# Side-chain replacements in a minibinder against a RiboL-PSP-HEPN domain-containing protein

The target is a RiboL-PSP-HEPN domain-containing protein.

Target sequence: MNFNLLNALERADMASISDRAERIEWLAKLEQPPVPFLNDDIESLTLLNEAKNCFKRSLDIAAVLTATAYIEMTLADELREAGNSKRKLPLGEMITEIRKIRVRNVVLSQEFLDNLELLVKKRNAYAHRKEANDLDHTLGHRLITEQKHPRTVMREDAELAMKLMYELFYRTLHSCPS

Starting minibinder: MEIKAMAFPVPKSTAIKLVKSMPYKLVKADEEGNLAVLERPSGSLINFAYDDGNLLVFVVKEDEEEIAKEVLETLKKV

Computed backbone of the complex, before any changes:
Amino acid sequence: MNFNLLNALERADMASISDRAERIEWLAKLEQPPVPFLNDDIESLTLLNEAKNCFKRSLDIAAVLTATAYIEMTLADELREAGNSKRKLPLGEMITEIRKIRVRNVVLSQEFLDNLELLVKKRNAYAHRKEANDLDHTLGHRLITEQKHPRTVMREDAELAMKLMYELFYRTLHSCPS
Amino acid sequence: MEIKAMAFPVPKSTAIKLVKSMPYKLVKADEEGNLAVLERPSGSLINFAYDDGNLLVFVVKEDEEEIAKEVLETLKKV
Repeated sequence: MNFNLLNALERADMASISDRAERIEWLAKLEQPPVPFLNDDIESLTLLNEAKNCFKRSLDIAAVLTATAYIEMTLADELREAGNSKRKLPLGEMITEIRKIRVRNVVLSQEFLDNLELLVKKRNAYAHRKEANDLDHTLGHRLITEQKHPRTVMREDAELAMKLMYELFYRTLHSCPS
Repeated sequence: MEIKAMAFPVPKSTAIKLVKSMPYKLVKADEEGNLAVLERPSGSLINFAYDDGNLLVFVVKEDEEEIAKEVLETLKKV
């Protein structure tokens, strides 16, 4: 075992512990009291847990990408259950379809959908190179126009992603039968 | 607008001295000393952000060459 490496890891852990604790406490504000539920969808639950872990570790872009993957998978499932048989829609188009129809088991507010559209634009700017005429949601443009540190911009995007992910999770929970 | 990024690996104390020596108007700063936004006479902004051992500098593309030169010249003095 390399003791210099172990000492460096311990220092990195100590340097980040206060931030990690703050992020855990922030996330806890989004959680509802524990309730029993049945969840037979390991893939979506795994994405939700991965997104949480990314956020706790200050991997904000990864948290955004993973949370939107959870949201995309969950919304696709809800559309399929509502009778929409399209095999795959981009997340932006799914939002349009959900505005048109009421999902039988879920009511999503217009505010939720508006915030999700905003998140999608930010996710796309992280995931894809944008052309010169489409820079408004890029990190560089936003940190200049908003006069913020890039870490602040990324954290705010990750917070939005966590809020929407948790809201969708709780709105799509299947209660345990009594 | 297109934004260019530059990174200068310097200690934080050096980054703070550099930003304070720049001849532009301070528009915004954070309490931790990790962000300073300066405004040039043209109205364009310079975002100085300290992150993980680097002074990051964000400017519009049109300002990149001039600001890069000014930062390098200032680093020789601090």

Every structure and binding outcome here is predicted from modelled complexes, and none is measured.

1. What do N47L and L72E do to the starting binder? Result: the variant comes out ahead in the prediction. On strand 4, N47 hydrogen-bonds to the backbone of target L143 and K148. Leucine gives up those bonds, keeps the contact with L143 and adds target Q147, while binder K28 stops packing against Q147. Position 72, on helix 2, makes no lasting contact with the target as either residue. Nonpolar packing at 47 is therefore the likelier cause, though it is not tested alone. Both replacements enter the parent sequence, the design on which subsequent variants are built.

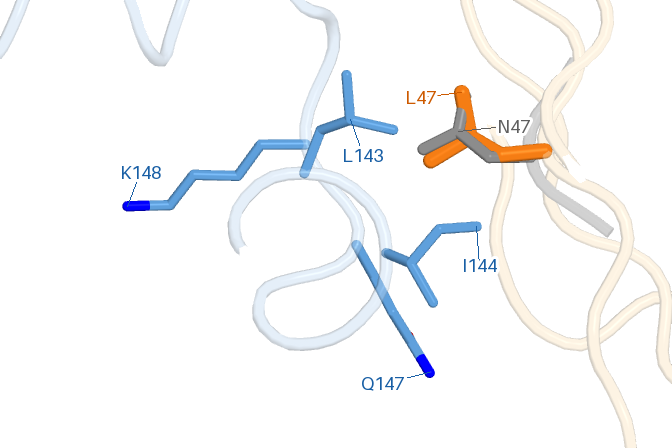
N47L beside target L143, I144, Q147 and K148, with the old side chain in gray, the new one in orange and target residues in blue. Here and below, any dashes link polar atoms that lie close in one sampled model; the description keeps to bonds found in a majority of the models.

2. How does the binder fare with K28E and L35H? Result: it is predicted to bind far more weakly. K28, on strand 2, donates a hydrogen bond to the backbone of target Q147, whereas glutamate only grazes that residue. On strand 3, histidine keeps leucine's contact with target K148, adds H149 and makes its own bond to the Q147 backbone. These gains apparently cannot offset losing the lysine, the leucine or both.

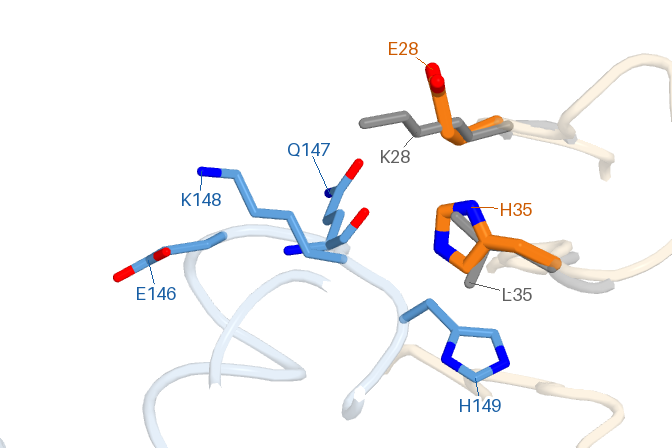
L35H and K28E with target E146, Q147, K148 and H149.

3. What happens with M1R and L47I? Result: the modelled interface deteriorates. Binder M1 rests against target H141 and I144, but arginine only brushes L135 and H141. Isoleucine at 47 trades target L143 and Q147 for I144. It matches leucine in size but branches closer to the backbone, so shape may matter here, although the lost methionine contacts could also explain the decline.

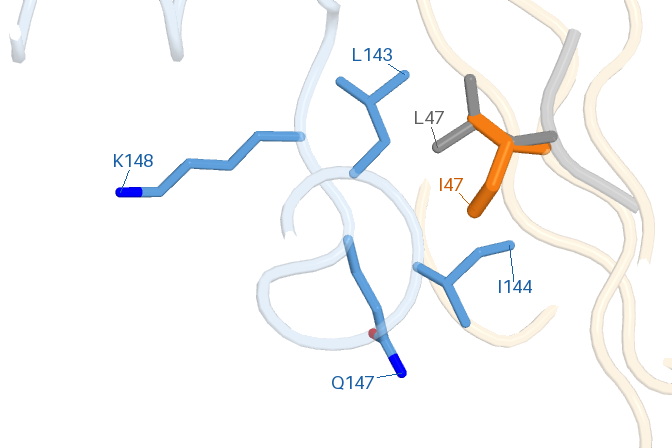
L47I with target L143, I144, Q147 and K148.

4. What is the effect of I3N with L47Y? Result: the variant falls far behind in the prediction. It has no reliable bound arrangement, so only the old contacts offer clues. I3, on strand 1, lies against G140 and I144 of a target helix, a nonpolar patch that probably suits asparagine poorly. Tyrosine may also be too bulky for leucine's place between target L143 and Q147.

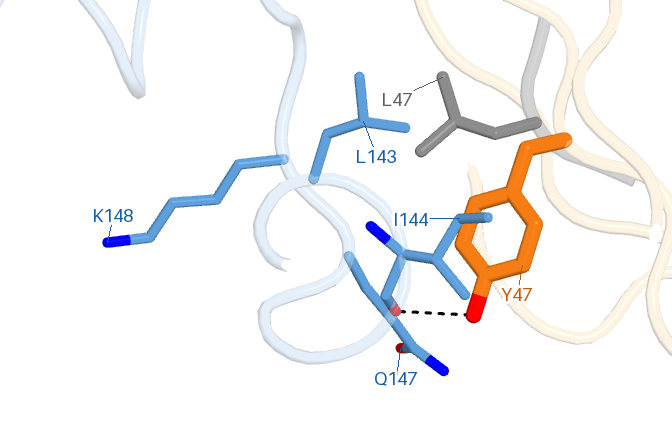
L47Y with target L143, I144, Q147 and K148.

5. How do L47D and F58K affect the complex? Result: predicted binding is much weaker, and the binder's placement becomes uncertain. In the parent sequence, F58 on strand 5 covers target L143, I144 and P150, with L47 also touching L143. Both replacements bring charges to this hydrophobic surface, where shedding their surrounding water would probably be costly.

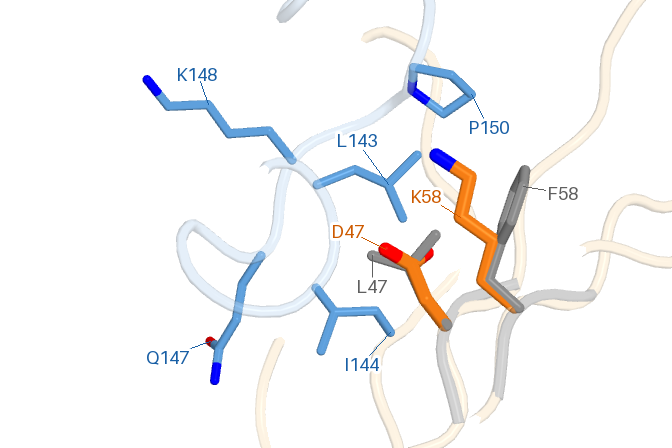
F58K and L47D, laid onto the parent's pose, with target L143, I144, Q147, K148 and P150.

6. What follows from D51H and F58V? Result: the modelled interface deteriorates sharply, leaving no dependable pose. D51, on strand 4, touches target H149 and forms a salt bridge with target R151, which histidine lacks the negative charge to reproduce. Valine remains hydrophobic but has much less surface than F58 to offer target L143, I144 and P150. Either loss could be responsible.

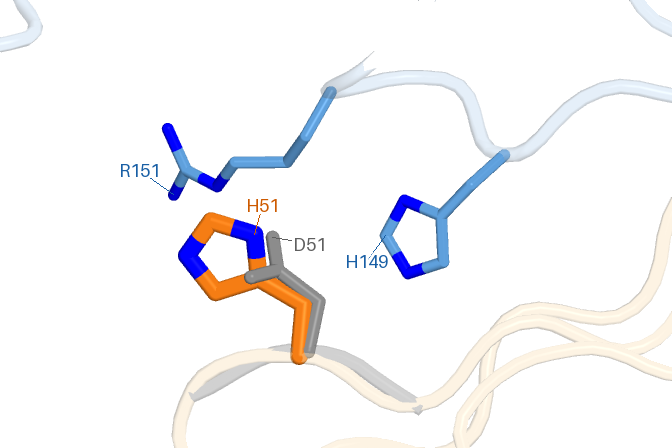
D51H, laid onto the parent's pose, with target H149 and R151.

7. How does the binder fare with I3V and F58Y? Result: it is predicted to bind more tightly. Valine, one carbon smaller than isoleucine, still reaches target G140 and I144. Tyrosine keeps an aromatic ring against target L143 and P150, though it loses I144. Meanwhile, the backbone of binder M1 gains a hydrogen bond to target H141, perhaps because the start of the chain settles differently. The gain cannot be assigned to either replacement, and both join the parent sequence.

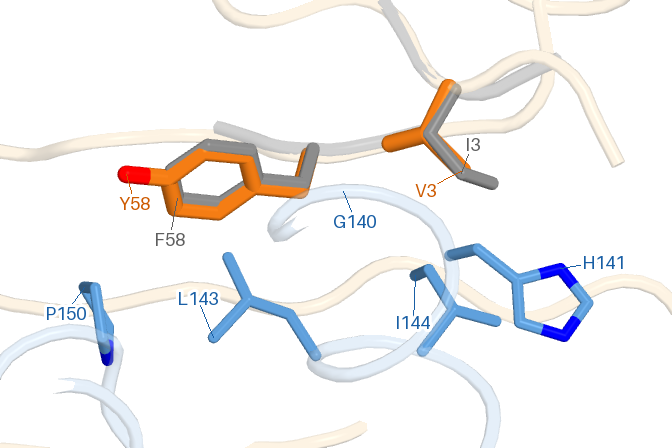
F58Y and I3V with target G140, H141, L143, I144 and P150.

8. What do L35Y and L47F do together? Result: the variant comes out far behind in the prediction. Where L35 touches only target K148, tyrosine meets Q147, K148 and H149 and hydrogen-bonds to the backbone of the first two. Phenylalanine at 47 keeps Q147 but swaps target L143 for I144. Elsewhere, binder V37 and L45 lose Q147, and M1 loses its bond to target H141. The two rings seem to win local contacts at the expense of the surrounding fit.

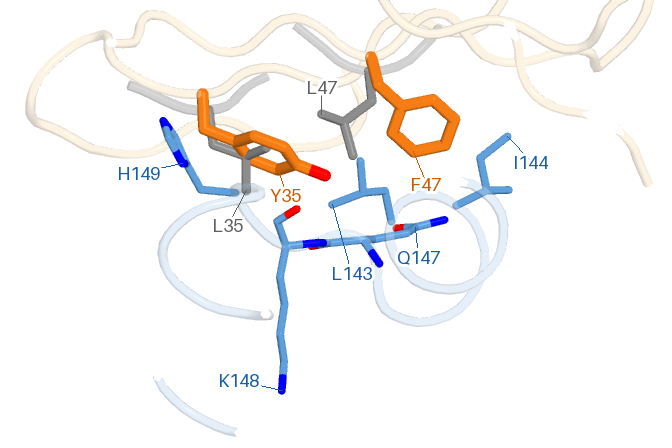
L35Y and L47F with target L143, I144, Q147, K148 and H149.

9. What happens with L35I and Y58K? Result: much weaker binding is predicted, with no trustworthy placement on the target. Isoleucine changes the shape of the side chain that meets target K148, while lysine removes the ring from target L143 and P150. Both variants with lysine at 58 fare badly, which suggests that a flexible, charged chain suits this patch poorly, though each carries a second replacement.

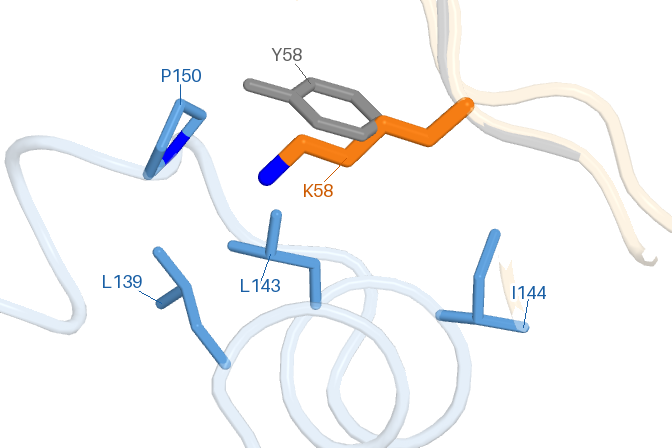
Y58K, laid onto the parent's pose, with target L139, L143, I144 and P150.

10. How does the complex respond to L47K and D51F? Result: the modelled interface becomes far worse, and the binding geometry is unresolved. Lysine puts a charge where leucine meets target L143 and Q147, and phenylalanine removes the charge that pairs with target R151. The replacements probably mismatch both sites, making a nonpolar contact charged and a charged contact nonpolar.

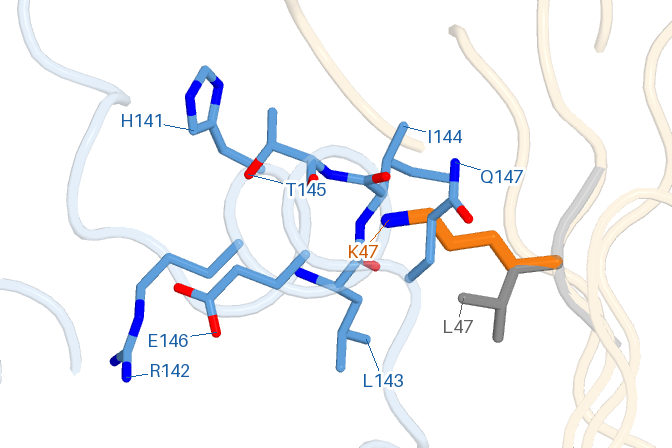
L47K, laid onto the parent's pose, with target residues H141 through Q147.

11. What is the effect of N34D with Y58F? Result: predicted binding is essentially unchanged. Position 34, in a binder loop, only skims target H149 as either asparagine or aspartate. Phenylalanine at 58 touches target L143 and P150 just as tyrosine does. Unless the two replacements cancel out, the ring seems to matter more than its hydroxyl. The parent sequence keeps N34 and Y58.

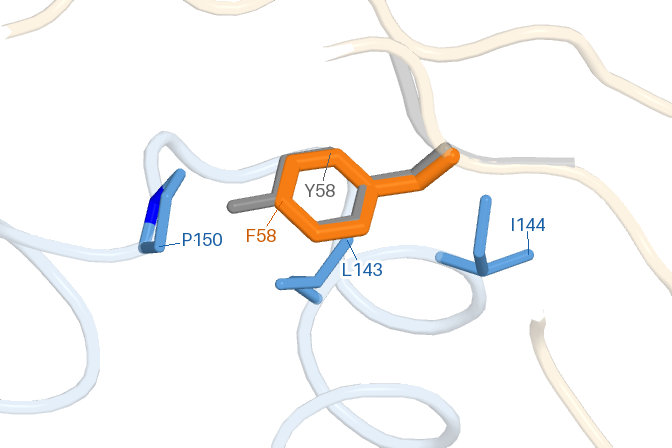
Y58F with target L143, I144 and P150.

12. What follows from L47Y and A49S? Result: the variant lands far behind in the prediction, without a credible bound pose. A49, on strand 4, sets its methyl group against target H149 and P150, and serine adds a hydroxyl that may find no partner there. Tyrosine at 47 has now accompanied a large decline with two different companions. That points to a poor fit beside target L143 and Q147, without clearing the serine.

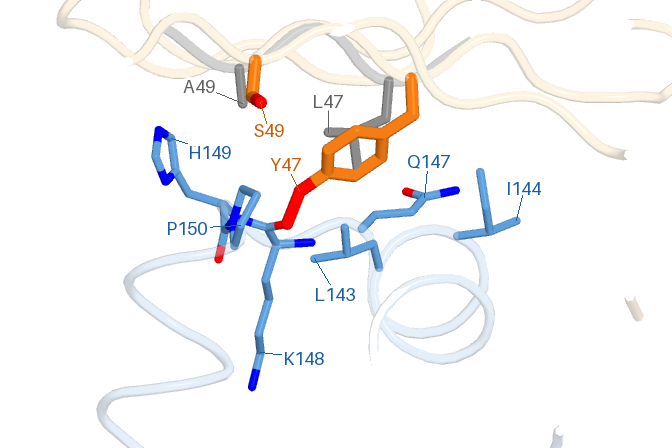
L47Y and A49S with target L143, I144, Q147, K148, H149 and P150.

13. How does the binder fare with M1Y and L47W? Result: it is predicted to bind far more weakly, and its position on the target is uncertain. M1 lies along target H141 and I144, and a stiff tyrosine ring may follow that surface less easily than flexible methionine. Tryptophan is larger still than the other rings tried at 47, so crowding near target L143 and Q147 is plausible.

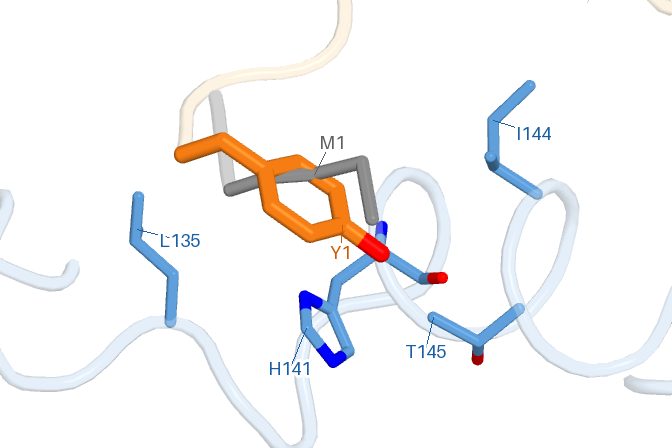
M1Y, laid onto the parent's pose, with target L135, H141, I144 and T145.

14. What do K28L and L45I do? Result: the modelled interface deteriorates greatly, and no convincing arrangement emerges. A leucine side chain cannot donate the hydrogen bond that K28 makes to the backbone of target Q147. On strand 4, L45 touches target I144 and Q147, and isoleucine's different branching may disturb that fit. Both replacements thus bear on the same target glutamine.

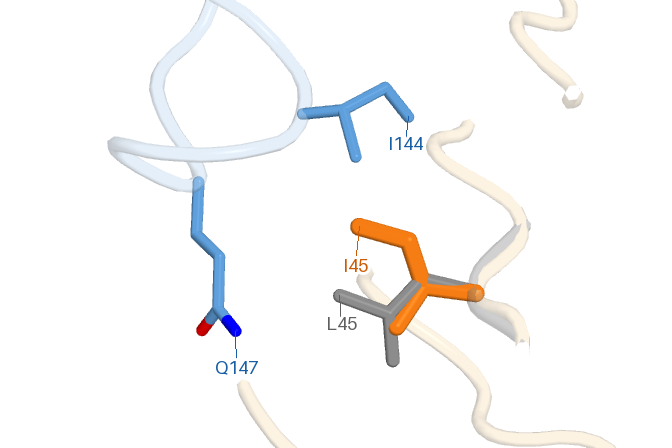
L45I, laid onto the parent's pose, with target I144 and Q147.

15. What happens with L35P and D51W? Result: the prediction puts this variant far behind. Proline loses leucine's contact with target K148 and, lacking a backbone NH, may also disrupt strand 3. Tryptophan spreads over target P150, R151 and M154, but gives up the H149 contact and the salt bridge to R151. The added surface does not appear to make up for these combined losses.

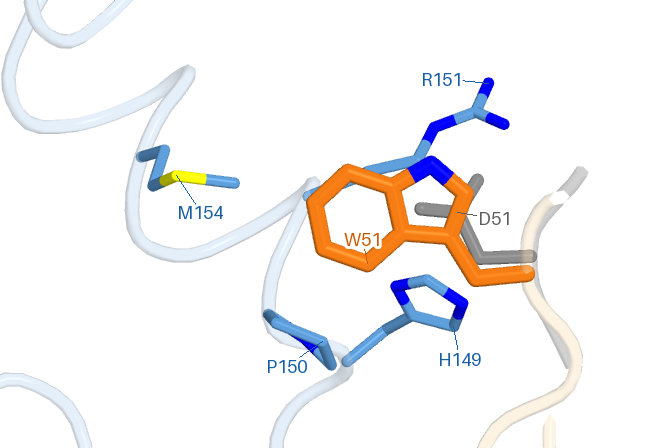
D51W with target H149, P150, R151 and M154.

16. How do V3A and V37A affect the complex? Result: weaker binding is predicted. Alanine at 3 still touches target G140 but no longer reaches I144, which binder Y58 now contacts. On strand 3, alanine at 37 keeps valine's contact with target Q147. The lost reach at 3 is the more visible cost, although trimming either valine could also loosen the binder's own packing.

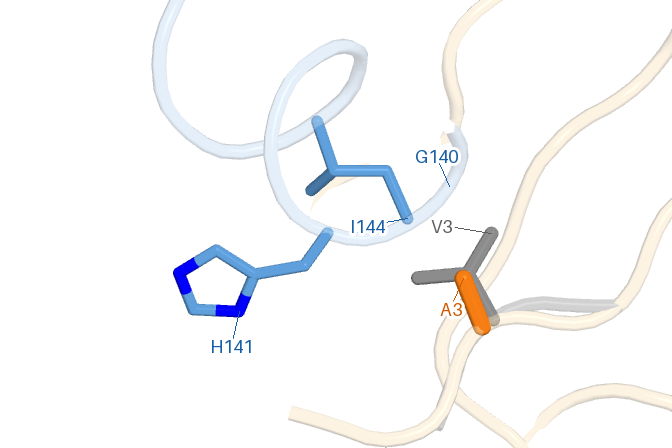
V3A with target G140, H141 and I144.

17. What is the effect of K28L with N34Q? Result: the variant comes out far behind in the prediction, with no well-defined pose. Glutamine lengthens a loop residue that has only marginal contact with target H149 and tolerated aspartate earlier. Leucine again removes the lysine that bonds to the backbone of target Q147. K28L is the likelier cause, since every variant lacking K28 declines sharply.

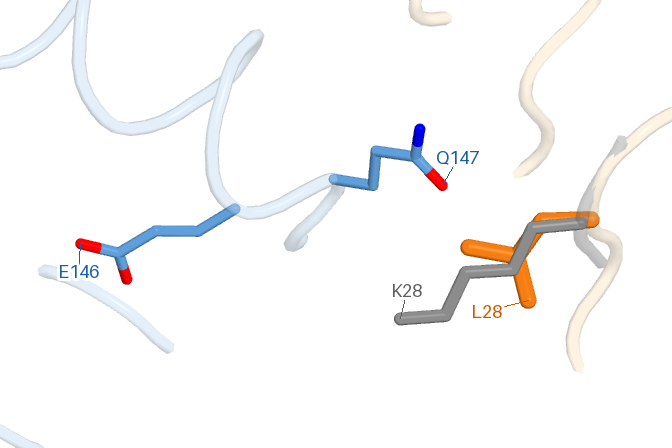
K28L, laid onto the parent's pose, with target E146 and Q147.

The best design overall is variant 7, which carries I3V, N47L, F58Y and L72E. It comes out far ahead of the starting binder in the prediction, and its interface is modelled with confidence.

Final sequence: MEVKAMAFPVPKSTAIKLVKSMPYKLVKADEEGNLAVLERPSGSLILFAYDDGNLLVYVVKEDEEEIAKEVEETLKKV

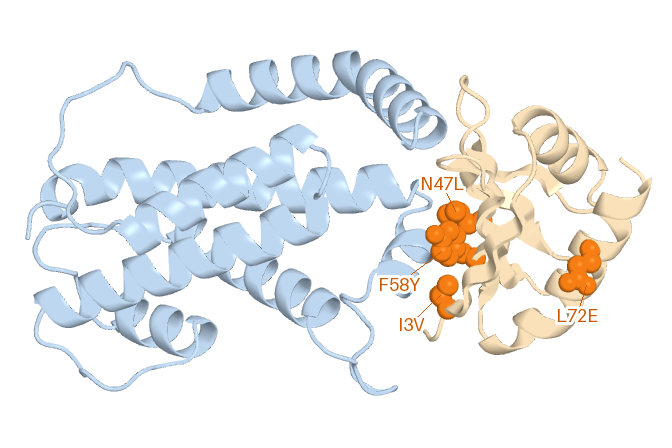
The whole final complex, with the target in pale blue, the binder in pale orange and side chains that differ from the start as orange spheres.

What does this target want from a binder? Because the replacements come in pairs, each preference is an inference. On the target's hydrophobic patch of L143, I144 and P150, the predictions favor closely fitted nonpolar side chains: leucine at binder position 47 and tyrosine or phenylalanine at 58, flanked by L45 and A49. Toward target G140, H141 and I144, they favor methionine at 1 and a branched hydrophobic residue at 3, with valine in the best design.

Along the target's Q147 to R151 stretch, they favor keeping binder K28 for its hydrogen bond to the Q147 backbone and D51 for its salt bridge with R151. Binder V37 and L35 rest against target Q147 and K148 respectively, and the backbone of binder Y50 bonds to target H149.

The predictions disfavor charges at 47 or 58, aromatic rings or isoleucine at 47, a small residue at 58, a polar or very small one at 3, and the loss of K28 or D51. Extra contacts at 35 or 51 do not rescue variants that give up existing ones, so the modelled complexes favor preserving the fit across the whole binder sheet.